# Reading a methyltransferase surface through a nanobody's mutants

What does an arginine on a protein surface ask of a binder? On this target, one helical arginine stands near a lysine, and together they offer positive charge to whatever docks there. The target is tRNA(Phe) 7-((3-amino-3-carboxypropyl)-4-demethylwyosine(37)-N(4))-methyltransferase from Aeropyrum, possibly a single domain of it. The binder is a nanobody.

Target sequence: MGSIEEVLLEERLIGYLDPGAEKVLARINRPSKIVSTSSCTGRITLIEGEAHWLRNGARVAYKTHHPISRSEVERVLRRGFTNLWLKVTGPILHLRVEGWQCAKSLLEAARRNGFKHSGVISIAEDSRLVIEIMSSQSMSVPLVMEGARIVGDDALDMLIEKANTILVESRIGLDTFSREVEELVECF

Starting nanobody sequence: QVQLQESGGGLVQAGGSLRLSCAASGSLDDFYSLGWYRQAPGKQRELVAVIHRDLTIYADSVKGRFTISRDNAKNTVYLQMDSLRPEDTAVYYCNAKDFLNKGLNYWGQGTQVTVSS

In silico complex, binder last:
Amino acid sequence: MGSIEEVLLEERLIGYLDPGAEKVLARINRPSKIVSTSSCTGRITLIEGEAHWLRNGARVAYKTHHPISRSEVERVLRRGFTNLWLKVTGPILHLRVEGWQCAKSLLEAARRNGFKHSGVISIAEDSRLVIEIMSSQSMSVPLVMEGARIVGDDALDMLIEKANTILVESRIGLDTFSREVEELVECF
Amino acid sequence: QVQLQESGGGLVQAGGSLRLSCAASGSLDDFYSLGWYRQAPGKQRELVAVIHRDLTIYADSVKGRFTISRDNAKNTVYLQMDSLRPEDTAVYYCNAKDFLNKGLNYWGQGTQVTVSS
């Protein structure tokens, strides 16, 4: 899977690619020393299960790549889960990068745009670096525990608003980051 | 010191259309986020749409029906609302967030949209 066109086509066919993500990925792949290998523009999930942080401890009840409304959350709540979590995660990108100077500039741009925990996660056999660009903004809060809804109506509205704010602001950071990337001389 | 003024609200029948405008007293380029929120009676204000440069983000409940846009020459943000439903009834607020001051929020006074069945 080497070309950006193949990656974008595959993501579109499985319904993963959002139109805003196409422009972001195109900018990030423009420097010759960078190839994106996976991407997520962020999402809000409602997760069923007692231990959502364990690999087998959770199941997704609802997922969206858009800001969520109170009515959408209420529809999931009416399904009567014993445990339910509201989770928002910002964008995550994996990039294959040639050269440490490009990688350094890339990571500096990421940190300026809210991706403070980004880093090199592996070195491939061909000496390319695999970089994870990861938003530091996220939230995970329980809504239902042991069959009981544990948040009141006002608190739920505030949590939904905060989740939406995190999603929106991290996505703006991704857009700004992508525009900075195509200006990184060290990556061409 | 930024002032935002909404206009274009009103009464419309379900299935109809309405266009909201938000005129800013300064340049739209001073903000990293320009958007529309709405608040129905007895409910909290909720996000409707955001625009940043040419990036647009919509709440799931309005995606495909509402379109946010901007005109930098007029320092104005628009919300085109099509296929309106009674549940879209709310006061609509324009919002701008100033990047330099890390989340300073400017709000308009709001414009009422009422969608009759």

Numbering runs sequentially along each chain. The arginine is the target's Arg179 and the lysine its Lys23; the nanobody's Asp54, in CDR2, forms salt bridges with both. Around them, CDR2 also covers the target's Pro67, Val168, Arg171, Ile172 and Asp175.

Structures and outcomes alike are computed, not measured: a predicted change in binding reflects how a structure prediction model rates each mutant's interface. Whether any of these designs really binds is unknown. Each mutant is built from the working design, the best so far, which is replaced only when a mutant is predicted to do better.

## 1. Positions 52, 98 and 104

What is the predicted net effect on binding when the working design is altered to carry phenylalanine in place of His52, lysine in place of Asp98 and aspartate in place of Leu104?

Prediction: A large net loss in binding, so the working design stays as it is. His52, in CDR2, packs against the target's Ile172 and Asp175; Asp98 and Leu104, in CDR3, have no steady contact. The model finds no reliable placement for the mutant, so the contacts cannot say which replacement is responsible.

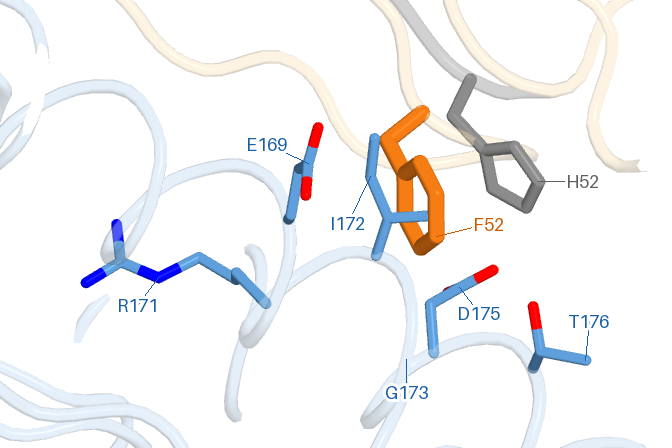
Close-up of phenylalanine in place of His52, laid onto the earlier pose, with the old side chain gray, the new one orange and target residues, including Ile172, Asp175 and Thr176, blue. Throughout, dashed lines are the polar contacts of just the one model drawn; a bond that most other predictions lack is treated as absent in the text.

## 2. Positions 31, 52 and 103

Is the mutant with arginine in place of Phe31, phenylalanine in place of His52 and glutamate in place of Gly103 predicted to hold on to the target more tightly?

Prediction: Seemingly yes, and it becomes the working design. Phe52 packs on the target's Ile172 and Thr176, where His52 had touched Ile172 and Asp175. Elsewhere, the binder's Phe99 now packs on Ile172 and Gly173, and its Lys102 forms a salt bridge with Glu169, while Tyr32 loses its contacts with Glu169 and Ile172. A greasy ring plausibly suits Ile172 better than histidine does, but the three replacements arrive together, and Arg31 and Glu103 make no steady contact.

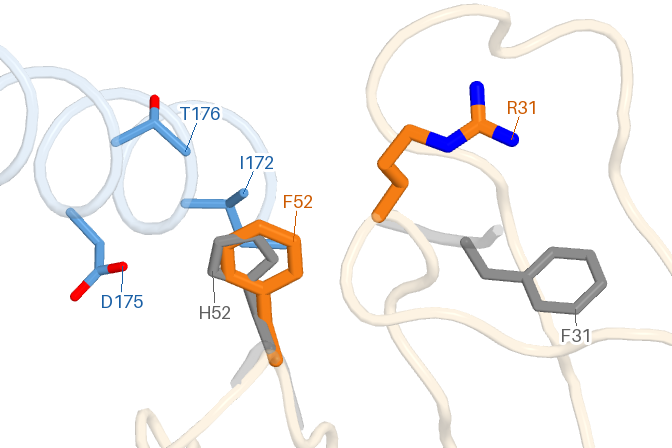
Close-up of phenylalanine in place of His52 and arginine in place of Phe31, with the target's Ile172, Asp175 and Thr176.

## 3. Positions 33, 53 and 99

I'm sorry to bother you, but could you say whether leucine in place of Ser33, tyrosine in place of Arg53 and tyrosine in place of Phe99 are predicted to be favourable together?

Prediction: No, strongly unfavourable; the working design is kept. Before the change, Ser33 only grazes the target's Ile172, Arg53 packs on Arg179 despite their like charges, and Phe99 lies against Ile172, Gly173 and Thr176. Afterwards no trustworthy pose emerges, and the blame cannot be divided among the three.

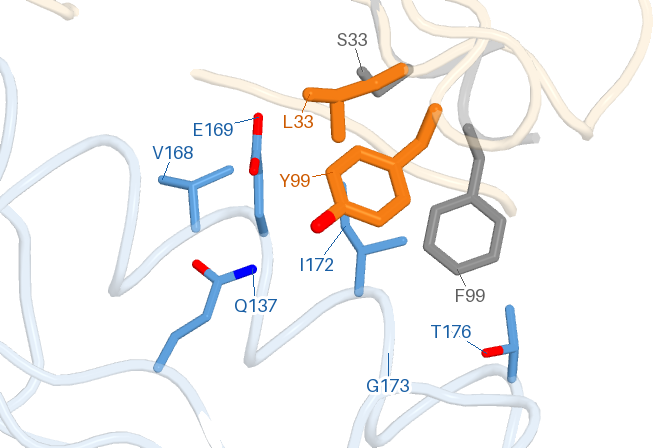
Close-up of tyrosine in place of Phe99 and leucine in place of Ser33, laid onto the earlier pose, with target residues including Ile172, Gly173 and Thr176.

## 4. Position 101

What consequence is serine in place of Asn101 predicted to have for the binding of the nanobody to the target?

Prediction: None; binding is essentially unchanged, and the working design stands. This CDR3 position has no steady target contact with either residue. Swapping one small polar side chain for another there probably gives the target little to notice.

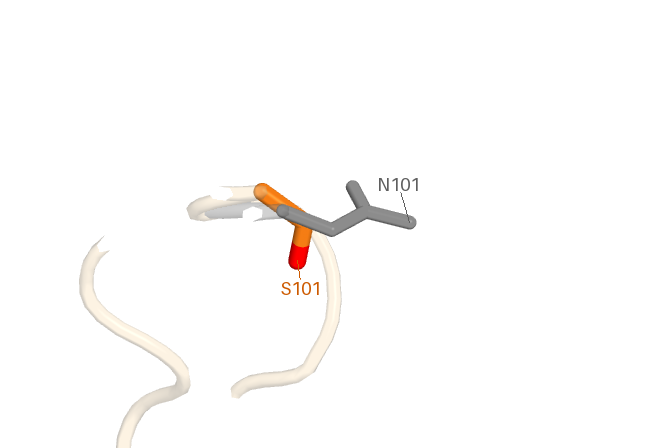
Close-up of serine in place of Asn101; no target residue is close enough to be drawn.

## 5. Position 56

What is the predicted net effect on binding when the working design is altered to carry lysine in place of Thr56?

Prediction: No net effect to speak of, and the replacement is not carried forward. Thr56 sits in CDR2 but makes no steady contact with the target, and neither does Lys56. The added positive charge apparently finds no partner.

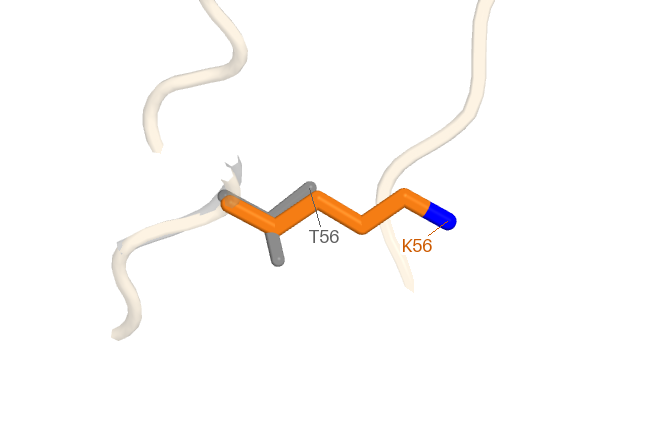
Close-up of lysine in place of Thr56; no target residue is close enough to be drawn.

## 6. Position 52

Is the mutant with tyrosine in place of Phe52 predicted to hold on to the target more tightly?

Prediction: Seemingly not; its grip stays similar, and Phe52 remains. Both rings pack on the target's Ile172 and Thr176. The shared aromatic ring probably does the work, with tyrosine's extra hydroxyl adding little.

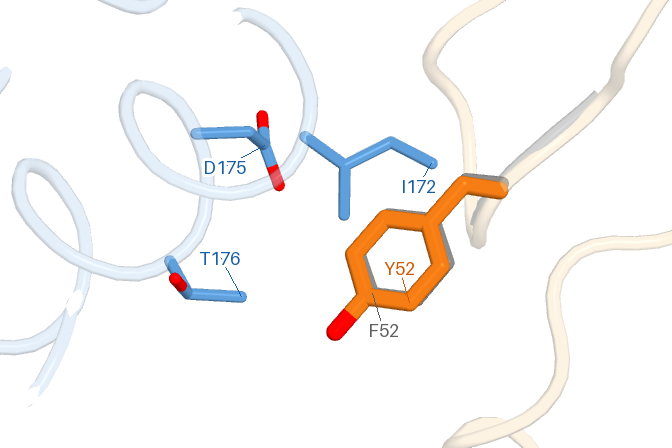
Close-up of tyrosine in place of Phe52, with the target's Ile172, Asp175 and Thr176.

## 7. Positions 52, 55 and 57

I'm sorry to bother you again, but could you say whether isoleucine in place of Phe52, tryptophan in place of Leu55 and leucine in place of Ile57 are predicted to be favourable together?

Prediction: No, strongly unfavourable; the working design is unchanged. All three are CDR2 contact residues: Phe52 meets the target's Ile172 and Thr176, Leu55 meets Arg171 and Ile172, and Ile57 meets Pro67, Val168 and Arg171. The mutant has no dependable pose. Reshaping three neighbouring contacts at once may spoil the fit, but no single culprit can be named.

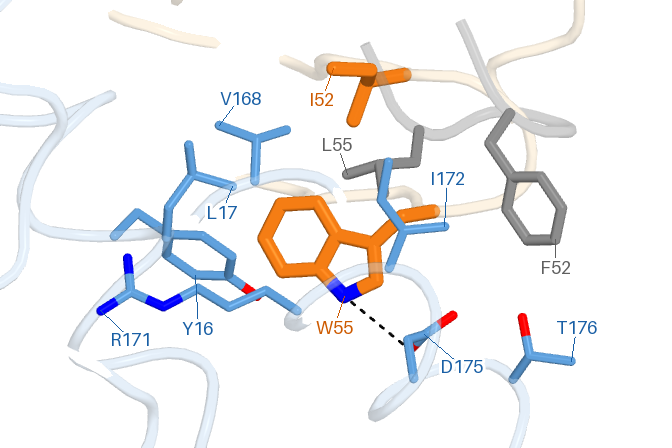
Close-up of tryptophan in place of Leu55 and isoleucine in place of Phe52, with target residues including Val168, Arg171, Ile172 and Thr176.

## 8. Position 58

What consequence is tryptophan in place of Tyr58 predicted to have for the binding of the nanobody to the target?

Prediction: None of note; the working design keeps Tyr58. The tyrosine, at the end of CDR2, lightly brushes the target's His66 and Pro67. With tryptophan, the backbone at position 58 hydrogen-bonds to His66, while the binder's Lys63 stops packing on that same histidine. The gain and the loss may roughly cancel.

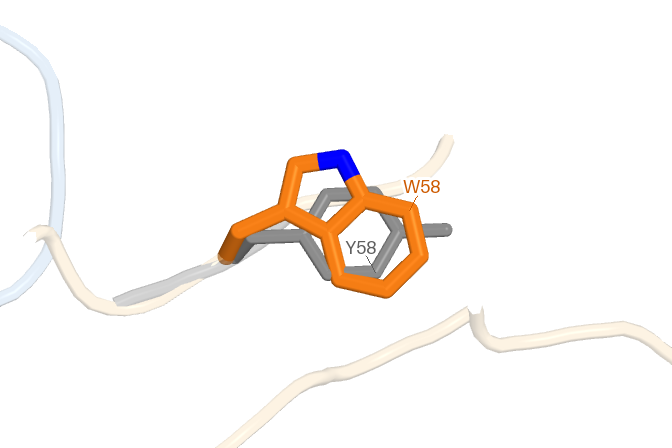
Close-up of tryptophan in place of Tyr58; no target residue is close enough to be drawn.

## 9. Position 57

What is the predicted net effect on binding when the working design is altered to carry tryptophan in place of Ile57?

Prediction: A large net loss in binding, so Ile57 stays. The isoleucine packs on the target's Pro67, Val168 and Arg171, and the mutant yields no pose worth trusting. Tryptophan is much larger, and probably too bulky for the space isoleucine fills.

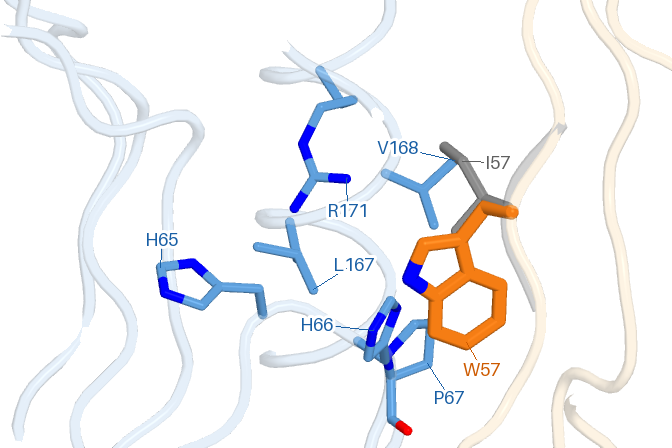
Close-up of tryptophan in place of Ile57, laid onto the earlier pose, with target residues including Pro67, Val168 and Arg171.

## 10. Position 54

Is the mutant with glycine in place of Asp54 predicted to hold on to the target more tightly?

Prediction: Seemingly not; its grip loosens greatly, and the working design keeps the aspartate. There, Asp54 forms salt bridges with the target's Lys23, Arg27 and Arg179, despite the like charge of Asp175 nearby. Glycine has no side chain to answer those positive charges, which likely explains why the model loses its confident placement.

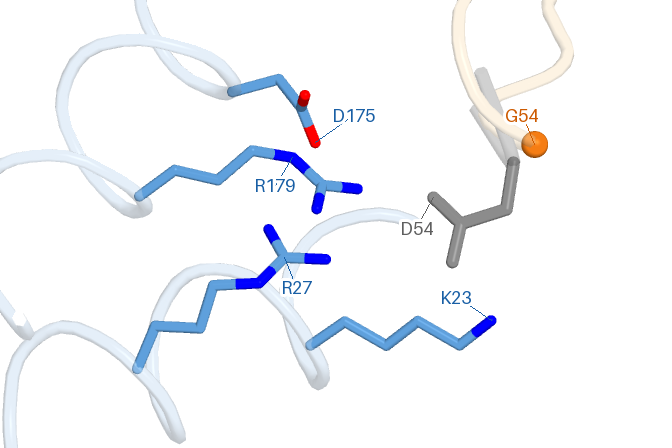
Close-up of glycine in place of Asp54, laid onto the earlier pose, with the target's Lys23, Arg27, Asp175 and Arg179.

## 11. Positions 56, 100 and 104

Might I trouble you to say whether lysine in place of Thr56, glycine in place of Leu100 and aspartate in place of Leu104 are predicted to be favourable together?

Prediction: Neutral, neither favourable nor harmful; none is carried forward. No steady target contact exists at these positions before or after. Elsewhere, the binder's Asp60 loses its contacts with the target's Thr64 and His66, and Phe99 loses Gly173. The contacts do not explain why these losses cost nothing overall.

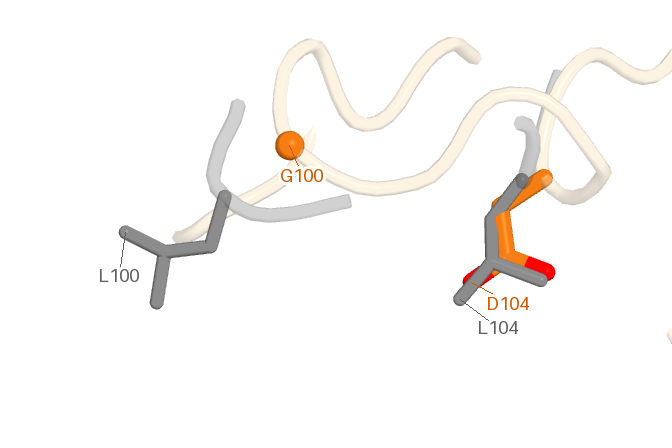
Close-up of glycine in place of Leu100 and aspartate in place of Leu104; no target residue is close enough to be drawn.

## 12. Position 98

What consequence is lysine in place of Asp98 predicted to have for the binding of the nanobody to the target?

Prediction: Binding becomes stronger, and the mutant becomes the working design. Neither residue touches the target steadily, though the charge flips from negative to positive. Nearby in CDR3, Leu100 now packs on the target's Asn113, and the framework's Asp60 packs on Glu72, while Lys102 gives up its salt bridge with Glu169. The benefit therefore looks indirect, and these contacts do not fully explain it.

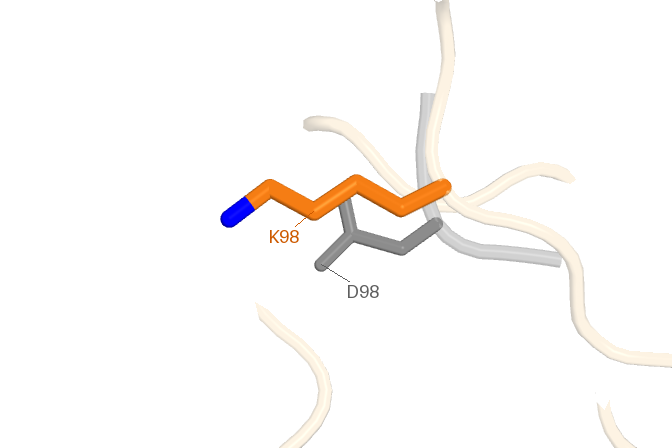
Close-up of lysine in place of Asp98; no target residue is close enough to be drawn.

## 13. Positions 31, 55 and 97

What is the predicted net effect on binding when the working design is altered to carry tyrosine in place of Arg31, tyrosine in place of Leu55 and arginine in place of Lys97?

Prediction: A large net loss in binding; the working design remains. Leu55 packs on the target's Arg171 and Ile172, whereas Arg31 and Lys97 make only glancing contacts. Leu55 has the most to lose, yet the mutant's pose is too uncertain to separate the three effects.

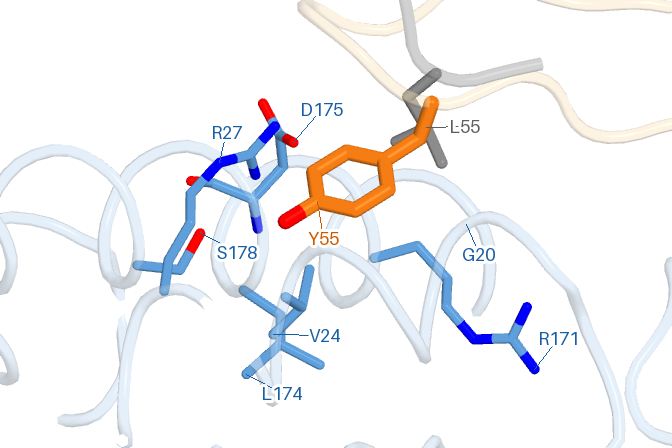
Close-up of tyrosine in place of Leu55, laid onto the earlier pose, with target residues including Arg27, Arg171 and Asp175.

## 14. Position 50

Is the mutant with leucine in place of Val50 predicted to hold on to the target more tightly?

Prediction: Seemingly not; its grip loosens, and Val50 stays. Both side chains pack on the target's Val168, but with leucine the binder's Asp60 no longer packs on Glu72. Leucine's extra size may slightly disturb a close fit.

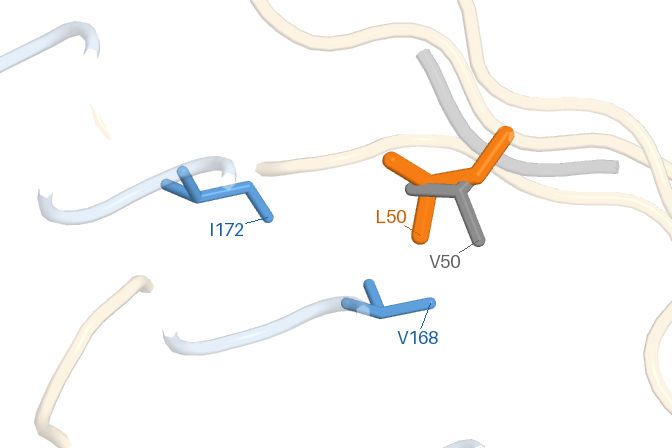
Close-up of leucine in place of Val50, with the target's Val168 and Ile172.

## 15. Positions 33, 57 and 100

Sorry to ask once more, but could you say whether aspartate in place of Ser33, phenylalanine in place of Ile57 and tyrosine in place of Leu100 are predicted to be favourable together?

Prediction: No, strongly unfavourable; the working design is retained. The nanobody is modelled in a different pose, with Asp33 in a salt bridge with the target's Arg12, Phe57 against Glu10 and Leu13, and Tyr100 against Leu25, Ala26 and Asn29. The original contacts of Ile57 and Leu100 are gone. Which replacement drives the shift is unknown.

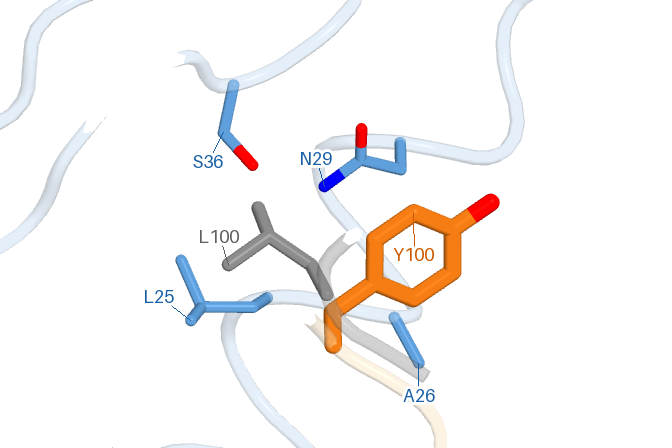
Close-up of tyrosine in place of Leu100, with the old binder laid onto the new pose and the target's Leu25, Ala26, Asn29 and Ser36.

## 16. Position 58

What consequence is valine in place of Tyr58 predicted to have for the binding of the nanobody to the target?

Prediction: None that matters; the working design keeps Tyr58. The backbone at position 58 now hydrogen-bonds to the target's His66, and the binder's Leu55 also packs on Asp175. Since the tyrosine makes only slight contact, losing its ring probably costs little.

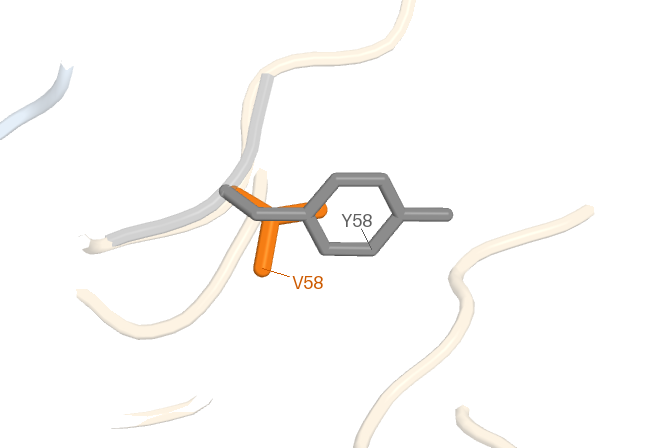
Close-up of valine in place of Tyr58; no target residue is close enough to be drawn.

## 17. Position 53

What is the predicted net effect on binding when the working design is altered to carry glutamine in place of Arg53?

Prediction: A large net loss in binding, so Arg53 stays. This CDR2 arginine packs on the target's Arg179 even though their charges repel. Glutamine removes the repulsion, yet the pose becomes unreliable. The listed contacts do not explain why arginine matters so much.

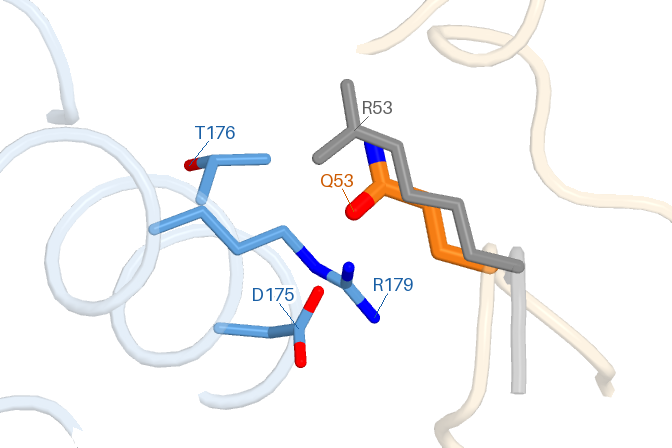
Close-up of glutamine in place of Arg53, laid onto the earlier pose, with the target's Asp175, Thr176 and Arg179.

## 18. Position 54

Is the mutant with tyrosine in place of Asp54 predicted to hold on to the target more tightly?

Prediction: Seemingly not; its grip loosens, and the aspartate is kept. Tyr54 makes no steady contact, and the salt bridges with the target's Lys23, Arg27 and Arg179 disappear. An uncharged ring is probably a poor substitute for a negative charge here.

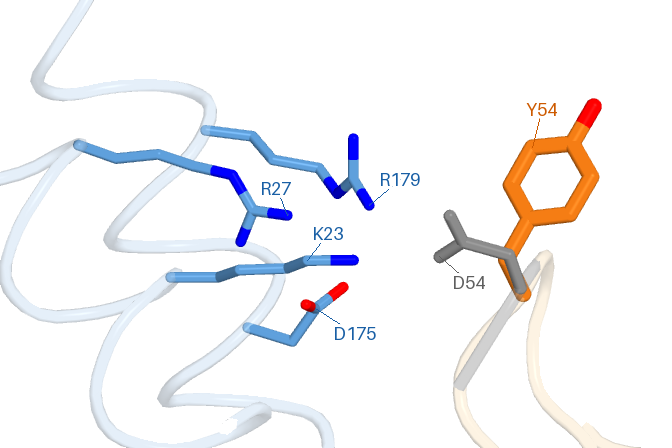
Close-up of tyrosine in place of Asp54, with the target's Lys23, Arg27, Asp175 and Arg179.

## The overall best

The best design is the working design from mutant 12. It differs from the start by arginine at 31, phenylalanine at 52, lysine at 98 and glutamate at 103, and is predicted to bind far better.

Final nanobody sequence: QVQLQESGGGLVQAGGSLRLSCAASGSLDDRYSLGWYRQAPGKQRELVAVIFRDLTIYADSVKGRFTISRDNAKNTVYLQMDSLRPEDTAVYYCNAKKFLNKELNYWGQGTQVTVSS

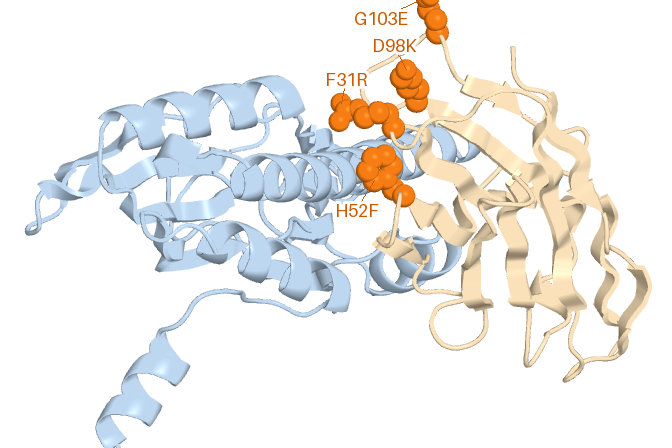
The whole final complex, with the target pale blue, the binder pale orange and the side chains that differ from the start shown as orange spheres.

## What does this target want from a binder?

The predictions favor a CDR2 that brings one negative charge and several well-fitted hydrophobic side chains. Position 54 wants aspartate, facing the target's Lys23, Arg27 and Arg179; glycine and tyrosine both weaken predicted binding. Position 53 favors arginine: glutamine alone is very costly, for reasons the contacts leave open.

Against the target's Val168, valine at 50 does better than leucine. Isoleucine at 57 suits the surface formed by Pro67, Val168 and Arg171, and tryptophan there is best avoided; leucine and phenylalanine fail only in company, so their own effects are unknown. At 52, phenylalanine and tyrosine serve equally well beside Ile172 and Thr176. Leucine at 55 and phenylalanine at 99 are sensible to keep, though their replacements were never tested alone.

Away from the main contacts there is more freedom. Positions 56, 58 and 101 tolerate the changes tried. Lysine at 98 helps the later working design, yet it appears in the failed first mutant, so its value may depend on its surroundings.